The binder covers a surface of strands, loops and flanking helices on a GNAT family N-acetyltransferase from Streptococcus, where aromatic and aliphatic side chains lie among charged ones. Nothing here is measured in the laboratory: all structures and effects on binding are computed predictions.

Target sequence: MKIKTVNEQTLSIWASFASQVWRTNEQELIEKFRNNKFPYEFLYFSSSEEPVAWISLSLRHDYVEGCQNSPTAYLEGIFIIPDYRSQGIADKLLSFAISWAENRGISQLASDAEFDNQLSQSFHVKYGFREVSRIVHYVLDLK

Starting design, a 68-residue minibinder: QNHFSKQFQLVRAFLEQVVRGMKAKGSSPEEIRHEAKLVVMDAQSERDKNLVSDAEADELLRIAEALI

The two are predicted to dock like this:
């Protein structure tokens, strides 16, 4: 199989991919991974055995908008190196995520996208996700 | 015992389901222990905001081992 769990040998590549989606410092991600903060991280390998894509999954045990059962499988991030896009890799990663959830008795896969991220929103709709809500955040600053 | 959170109870229910399902499919004890650790790690992951405490995580792993 071309999809493998992230380990110490692939940790730096994982951090490079994840930092491009989550806008987080790579060294911080590596530290958090080593502190067991990311148990369900996977890399997709090309036919030449190079990591060219990533998917991050999690379990959400509290209420998730639009979901009926606990826990919900959650797509936390997905990244494909530009040169490897439009080659069916996203389909394979999502099929993997669906199987991952079904093998755990989970019936729904949820995700989110930022309001101004049109590409991510289009990706979700393309792959069959249904938009269920939007949230506006407010802050009142106090002295 | 009565100090354990609602989140602990949700994770426990799911963990028991996973362990029983893996046993029914013939998974080895080692495979089941590995998955139980991942479920508990996820409940303490960055995204779950440490949904369960360290004491709760220890209890979840004890419960899983008793079922294996």
């Amino acid at each position: 199989m071309k999809i493998k769990t992230v380990n110490e040998q692939t940790l730096s590549i994982w951090a490079s991919f994840a930092s491009q989606v989550w806008r987080t410092n790579e060294q911080e991600l590596i530290e958090k991974f080593r502190n067991n903060k990311f148990p369900y991280e996977f890399l997709y390998f090309s036919s030449s055995e190079e990591p060219v894509a990533w998917i991050s999954l999690s379990l959400r045990h509290d209420y998730v908008e639009g979901c009926q059962n606990s826990p919900t499988a959650y797509l936390e991030g997905i990244f494909i190196i530009p040169d490897y896009r439009s080659q069916g890799i996203a389909d394979k990663l999502l099929s993997f995520a669906i199987s991952w959830a079904e093998n755990r008795g989970i019936s729904q896969l949820a995700s989110d996208a930022e309001f101004d991220n049109q590409l991510s929103q289009s990706f979700h709709v393309k792959y069959g996700f249904r938009e269920v809500s939007r949230i506006v955040h407010y802050v009142l600053d106090l002295k | 015992q009565n100090h354990f959170s609602k989140q602990f109870q949700l994770v426990r229910a799911f963990l028991e389901q996973v362990v029983r399902g893996m046993k029914a499919k013939g998974s080895s004890p080692e495979e089941i222990r590995h998955e139980a650790k991942l479920v508990v790690m996820d409940a303490q992951s960055e995204r779950d905001k440490n949904l369960v405490s360290d004491a709760e995580a220890d209890e979840l792993l004890r419960i899983a081992e008793a079922l294996i």

In the starting model, the binder's first helix lies against the target around L59, H61 and R104, and its second helix crosses target P39 and Y40. The following binder loop reaches target residues including W22, K32, K37 and E76. Each mutant is built from, and compared with, the best design so far, called the reference.

The M41L mutant ranks lower than the starting design. M41, in the binder's second helix, rests against target N36 and P39, whereas the leucine version cannot be placed on the target with confidence. Both side chains are hydrophobic, so the reach and flexibility of methionine may suit this spot better than a shorter, branched shape.

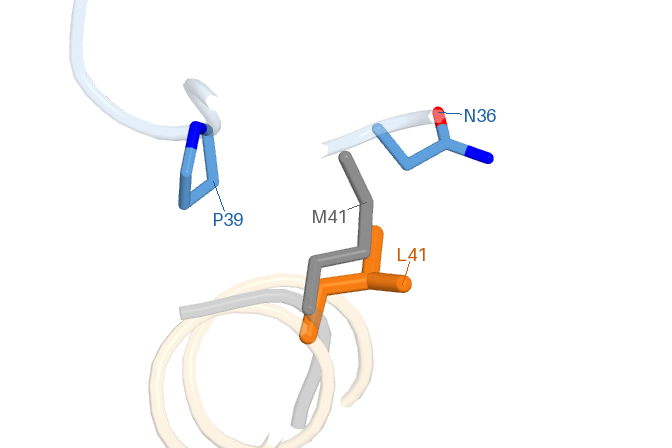
Binder M41L beside target N36 and P39, with the old side chain in gray, the new one in orange and target residues in blue. In every panel, a dashed line is a polar contact in that particular model; a bond that most other predictions lack is treated as absent in the text.

S45D comes out behind in the prediction. The serine, in the binder loop, lies against target K37, and with aspartate the model finds no reliable binding arrangement. A neighbouring lysine might seem to invite an acid, but the larger, strongly hydrated carboxylate may not fit where serine does.

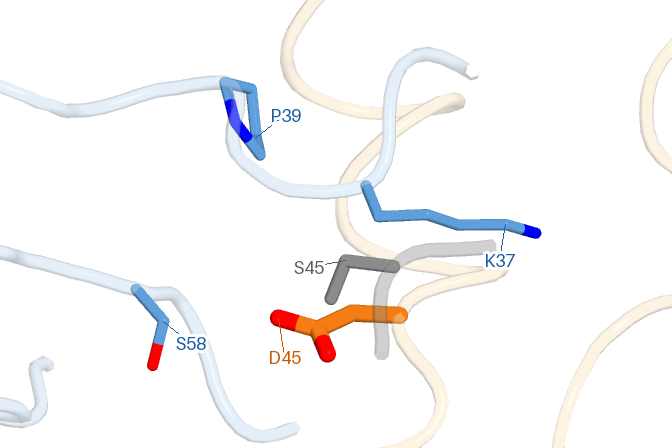
Binder S45D with target K37, P39 and S58.

E46D, at the next loop position, is a predicted gain. The glutamate both packs against target K32 and forms a salt bridge with it, while aspartate keeps only the salt bridge. The contacts do not show why this helps, although a shorter side chain may give up less freedom in making the same charge pair. This mutant becomes the reference.

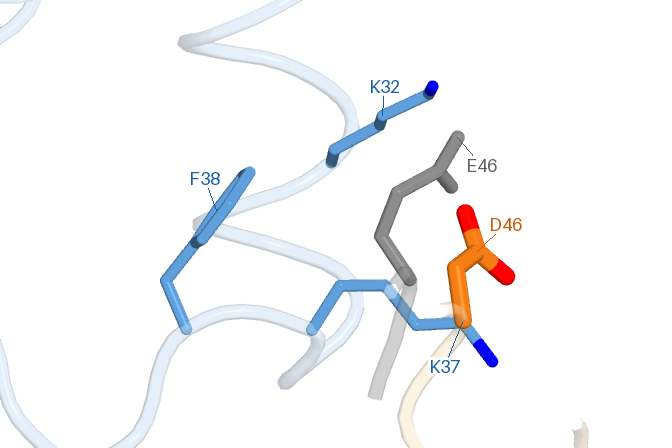
Binder E46D with target K32, K37 and F38.

Introducing V39D is predicted to be severely damaging. V39, in the second helix, hydrogen bonds to target Y40 through its backbone. Aspartate could in principle make that bond too, yet the mutant yields no dependable complex, which suggests that the compact, nonpolar valine helps to position the helix.

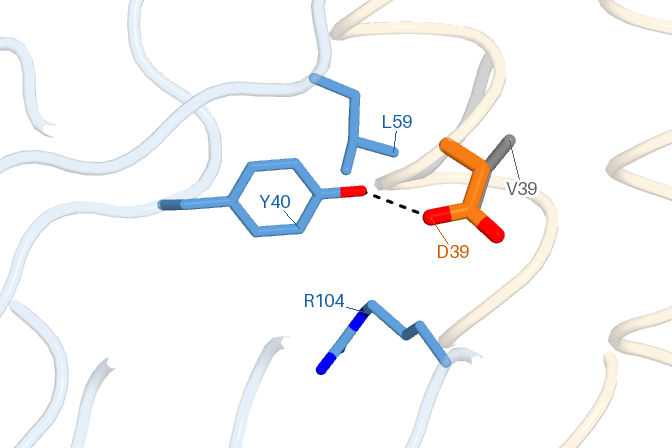
Binder V39D with target Y40, L59 and R104.

With F14L, the binder is predicted to bind far more weakly. F14 projects from the first helix onto a patch formed by target L59, H61, P71, R104 and I106, and with leucine the binding mode becomes uncertain. Leucine keeps the hydrophobic character but probably cannot span this patch as a broad aromatic ring does.

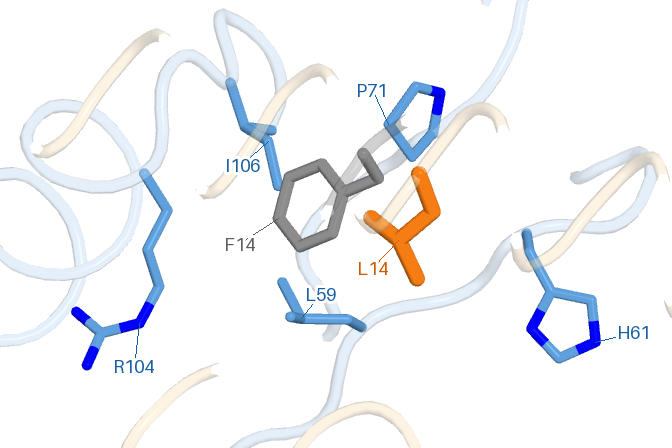
Binder F14L with target L59, H61, P71, R104 and I106.

The replacement E35M brings a large predicted loss. From the second helix, E35 forms a hydrogen bond with target Y40 and a salt bridge with target R104. Methionine has a similar length but no carboxylate, and losing these polar links is a likely reason why the mutant has no well-defined position on the target.

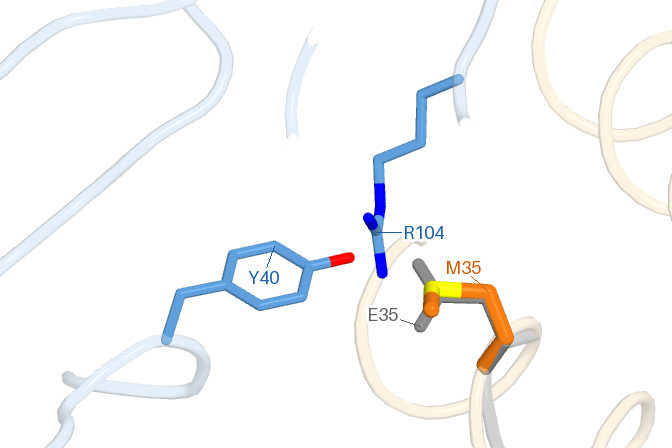
Binder E35M, laid onto the earlier design's pose, with target Y40 and R104.

E35Q, at the same position, ranks far lower than the reference. Glutamine retains the shape of glutamate and can still form hydrogen bonds, but again no trustworthy complex emerges. This close comparison points to the negative charge, paired with target R104, as an important part of what E35 supplies.

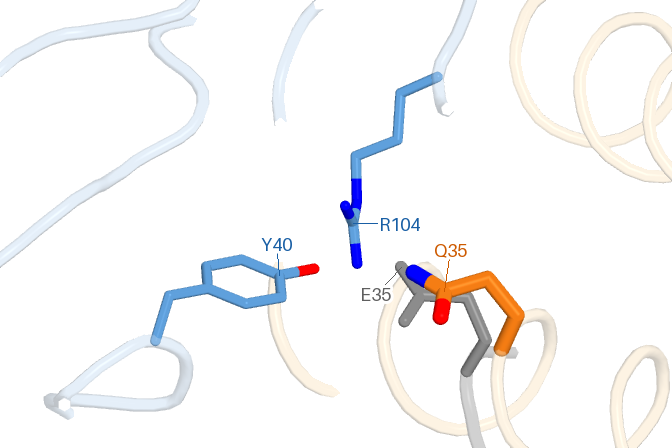
Binder E35Q with target Y40 and R104.

The L38H mutant falls far behind in the prediction. L38, about a helical turn from E35, sits against target P39 and Y40, and the model cannot confidently dock the histidine version. The proline and tyrosine rings offer a largely nonpolar surface, which plausibly suits an aliphatic side chain better than a polar imidazole.

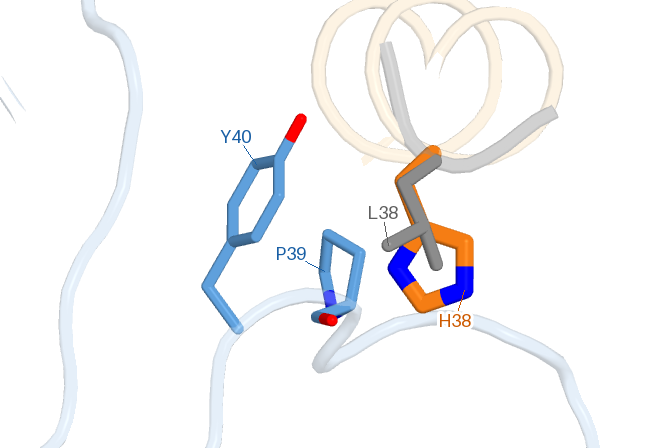
Binder L38H with target P39 and Y40.

The D42S mutant is predicted to bind much more tightly. D42, in the second helix, presses against target P39, Y40 and L59 and hydrogen bonds to the L59 backbone, whereas serine only grazes these residues. Elsewhere, binder D48 gains packing against target R60 and hydrogen bonds to both the backbone and the side chain of target H61, while binder F14 loses its contact with H61. One reading is that removing a charge from a rather nonpolar spot, and shrinking the side chain, lets the binder loop settle more favorably. The reference now carries both E46D and D42S.

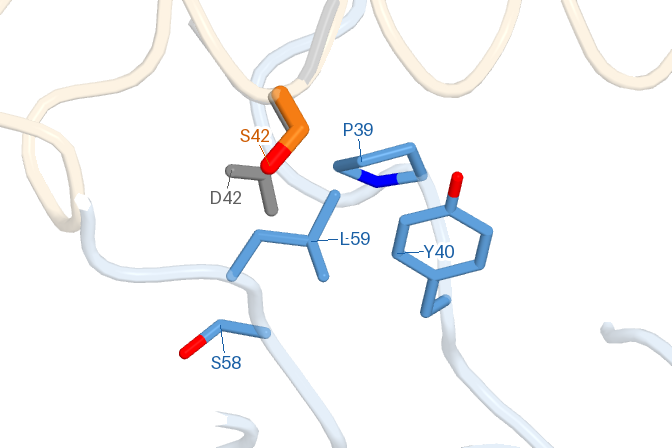
Binder D42S with target P39, Y40, S58 and L59.

For D48Y, the prediction is a large loss. The aspartate lies against target R60 and H61 and hydrogen bonds to H61, but tyrosine makes no lasting contact with the target. Neighbouring binder R47 also loses its packing with target F38, its salt bridge to E41 and its hydrogen bond to S56, although binder S42 now rests on target L59. The bulky ring seems to unsettle the loop beyond its own position.

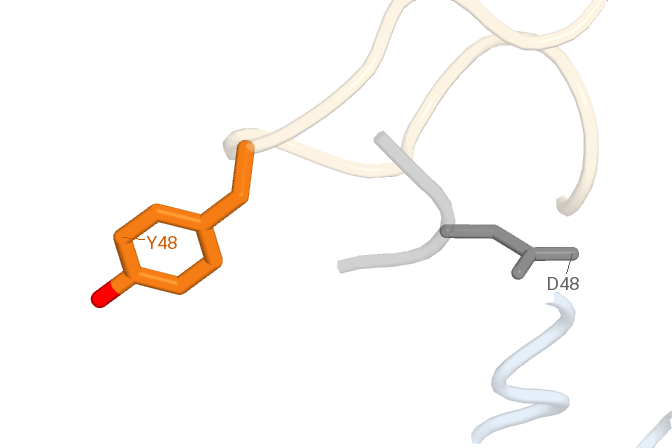
Binder D48Y, with the old binder laid onto the new pose and no target residue close enough to be drawn.

H34L is predicted to be tolerated, ranking about level with the reference. Neither histidine nor leucine at this second-helix position keeps a steady contact with the target, which is consistent with the lack of effect. The replacement is not carried forward.

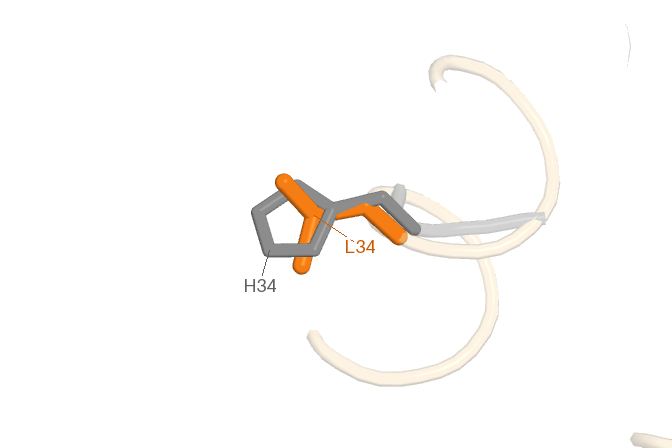
Binder H34L, with no target residue near enough to be shown.

The L10N mutant ranks much lower. L10, in the first helix, only brushes target H61, and asparagine has no persistent target contact. Binder K49 loses its packing and salt bridge with target D62, while binder S42 gains packing against target L59 and a hydrogen bond to its backbone. So light a contact at L10 hardly explains the size of the loss. Asparagine is polar and a poor helix former, so it may act by disturbing the binder's own structure.

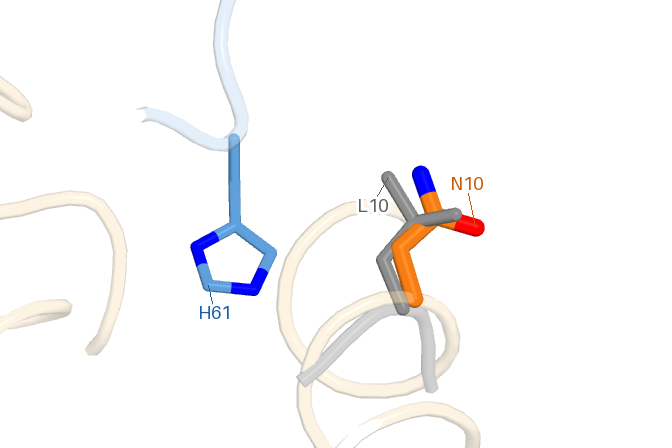
Binder L10N with target H61.

V39F leaves the design far behind in the prediction. Where valine allows a backbone hydrogen bond to target Y40, phenylalanine gives no reliably placed complex. Taken with V39D, this suggests that the position is sensitive to size or shape as well as polarity, and that hydrophobicity alone is not enough.

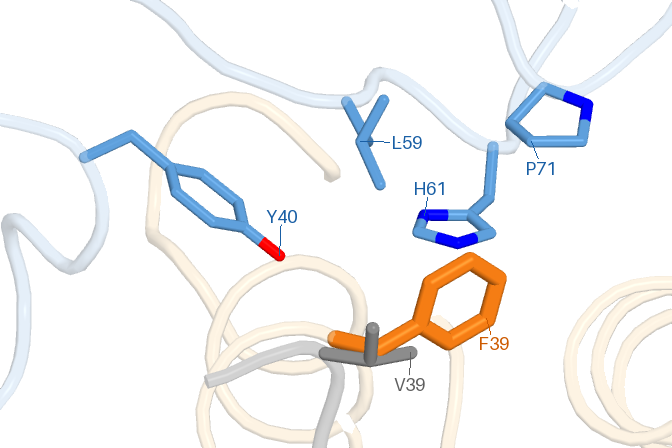
Binder V39F with target Y40, L59, H61 and P71.

Much weaker binding is predicted for S45T. Threonine lies against target K37 as serine does, but binder R47 loses its packing with target W22 and F38 and its salt bridge to E41, and comes close to the like charge of target R60. New contacts from binder S42 to target L59 and from binder L51 to target D62 evidently do not compensate. Together with S45D, the result suggests that anything larger than serine here may distort the loop that presents R47.

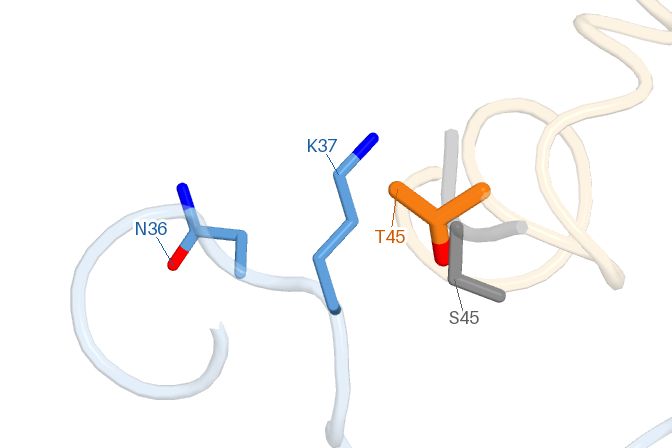
Binder S45T with target N36 and K37.

The D48E mutant ranks far below the reference. Glutamate preserves the packing against target R60 and H61 and the hydrogen bonds to H61, and even adds a contact with target L59. The losses fall on its neighbours: binder R47 no longer packs against target S58, and binder K49 gives up its packing and salt bridge with target D62. The extra methylene may force the loop to shift in order to keep the carboxylate in place.

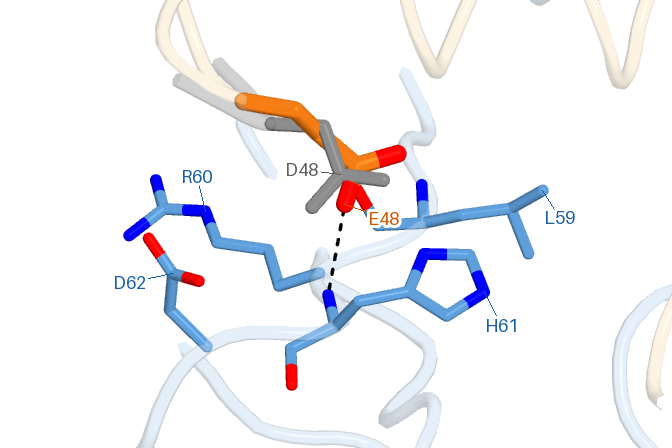
Binder D48E with target L59, R60, H61 and D62.

E35Y is predicted to be highly damaging. The glutamate's links to target Y40 and R104 give way to a complex that cannot be modelled with confidence. Tyrosine can form hydrogen bonds and stack against arginine, but like methionine and glutamine it is neutral, which strengthens the inference that this position needs a negative charge.

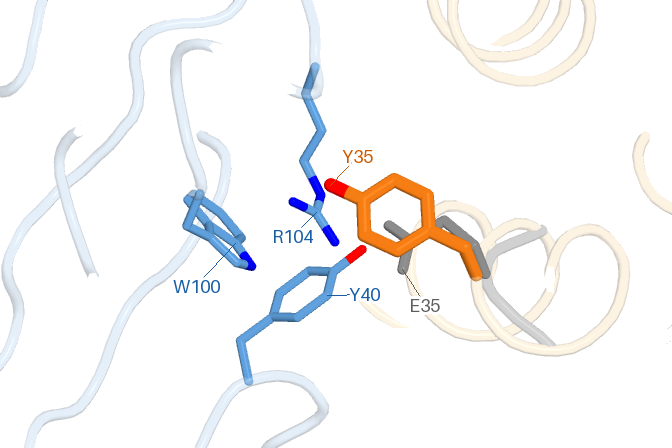
Binder E35Y, laid onto the earlier design's pose, with target Y40, W100 and R104.

K49R produces a large predicted loss. The lysine, in the binder loop, lies against target D62 and forms a salt bridge with it. Arginine keeps the positive charge but holds no steady target contact, perhaps because its broad guanidinium group needs a different approach to the carboxylate. Binder S42 gains packing against target L59 and a hydrogen bond to its backbone, which, as in L10N, does not offset the loss.

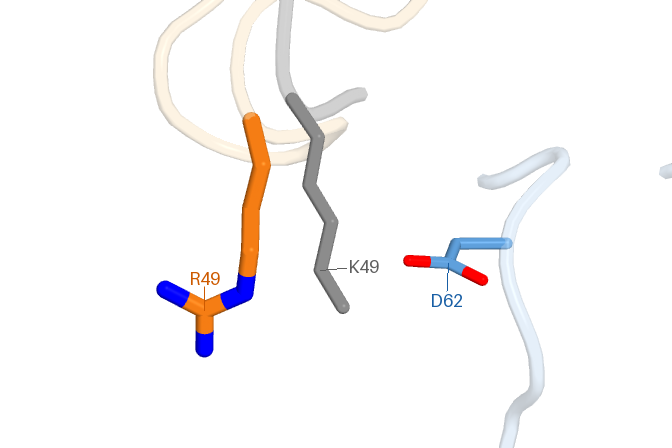
Binder K49R with target D62.

The best design overall carries E46D and D42S. It ranks far higher than the starting design, and its interface is predicted with confidence.

Final sequence: QNHFSKQFQLVRAFLEQVVRGMKAKGSSPEEIRHEAKLVVMSAQSDRDKNLVSDAEADELLRIAEALI

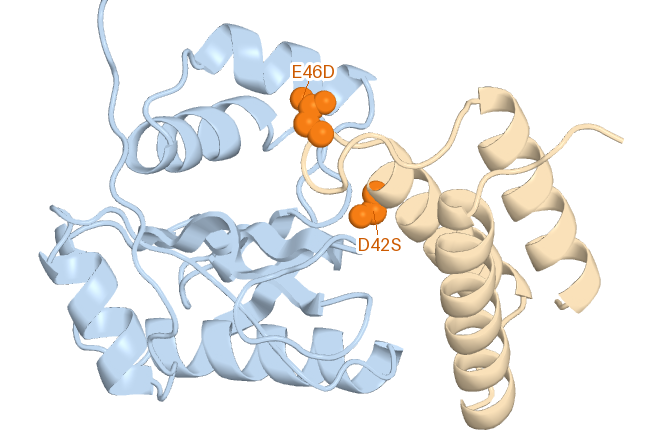
The whole final complex, with the target in pale blue, the binder in pale orange and the side chains changed by D42S and E46D as orange spheres.

On this target, the predictions favor a binder whose helices supply well-fitted nonpolar side chains: the aromatic F14 on the patch around target L59, P71 and I106, the aliphatic L38 on target P39 and Y40, and the flexible M41 on target N36 and P39. They also favor a compact valine at binder position 39, whose backbone bonds to target Y40, and a negatively charged E35 linking target Y40 and R104. At binder position 42, a small, neutral serine is preferred to aspartate, even though it touches the target less.

In the binder loop, the predictions favor side chains of the right length as well as the right charge. These are a small S45 beside target K37, a short acidic D46 for target K32, a short acidic D48 for target R60 and H61, and K49 for target D62. Binder R47, though never itself replaced, sits against target W22 and F38 and pairs with target E41 and E76, and several low-ranking mutants disturb it. The changes to avoid, according to the predictions, are neutralizing E35, shrinking F14, making L10, L38 or V39 polar, and enlarging V39, S45 or D48. Even conservative replacements such as M41L, S45T, D48E and K49R are predicted to weaken binding, so each is best judged by its effect on the whole interface.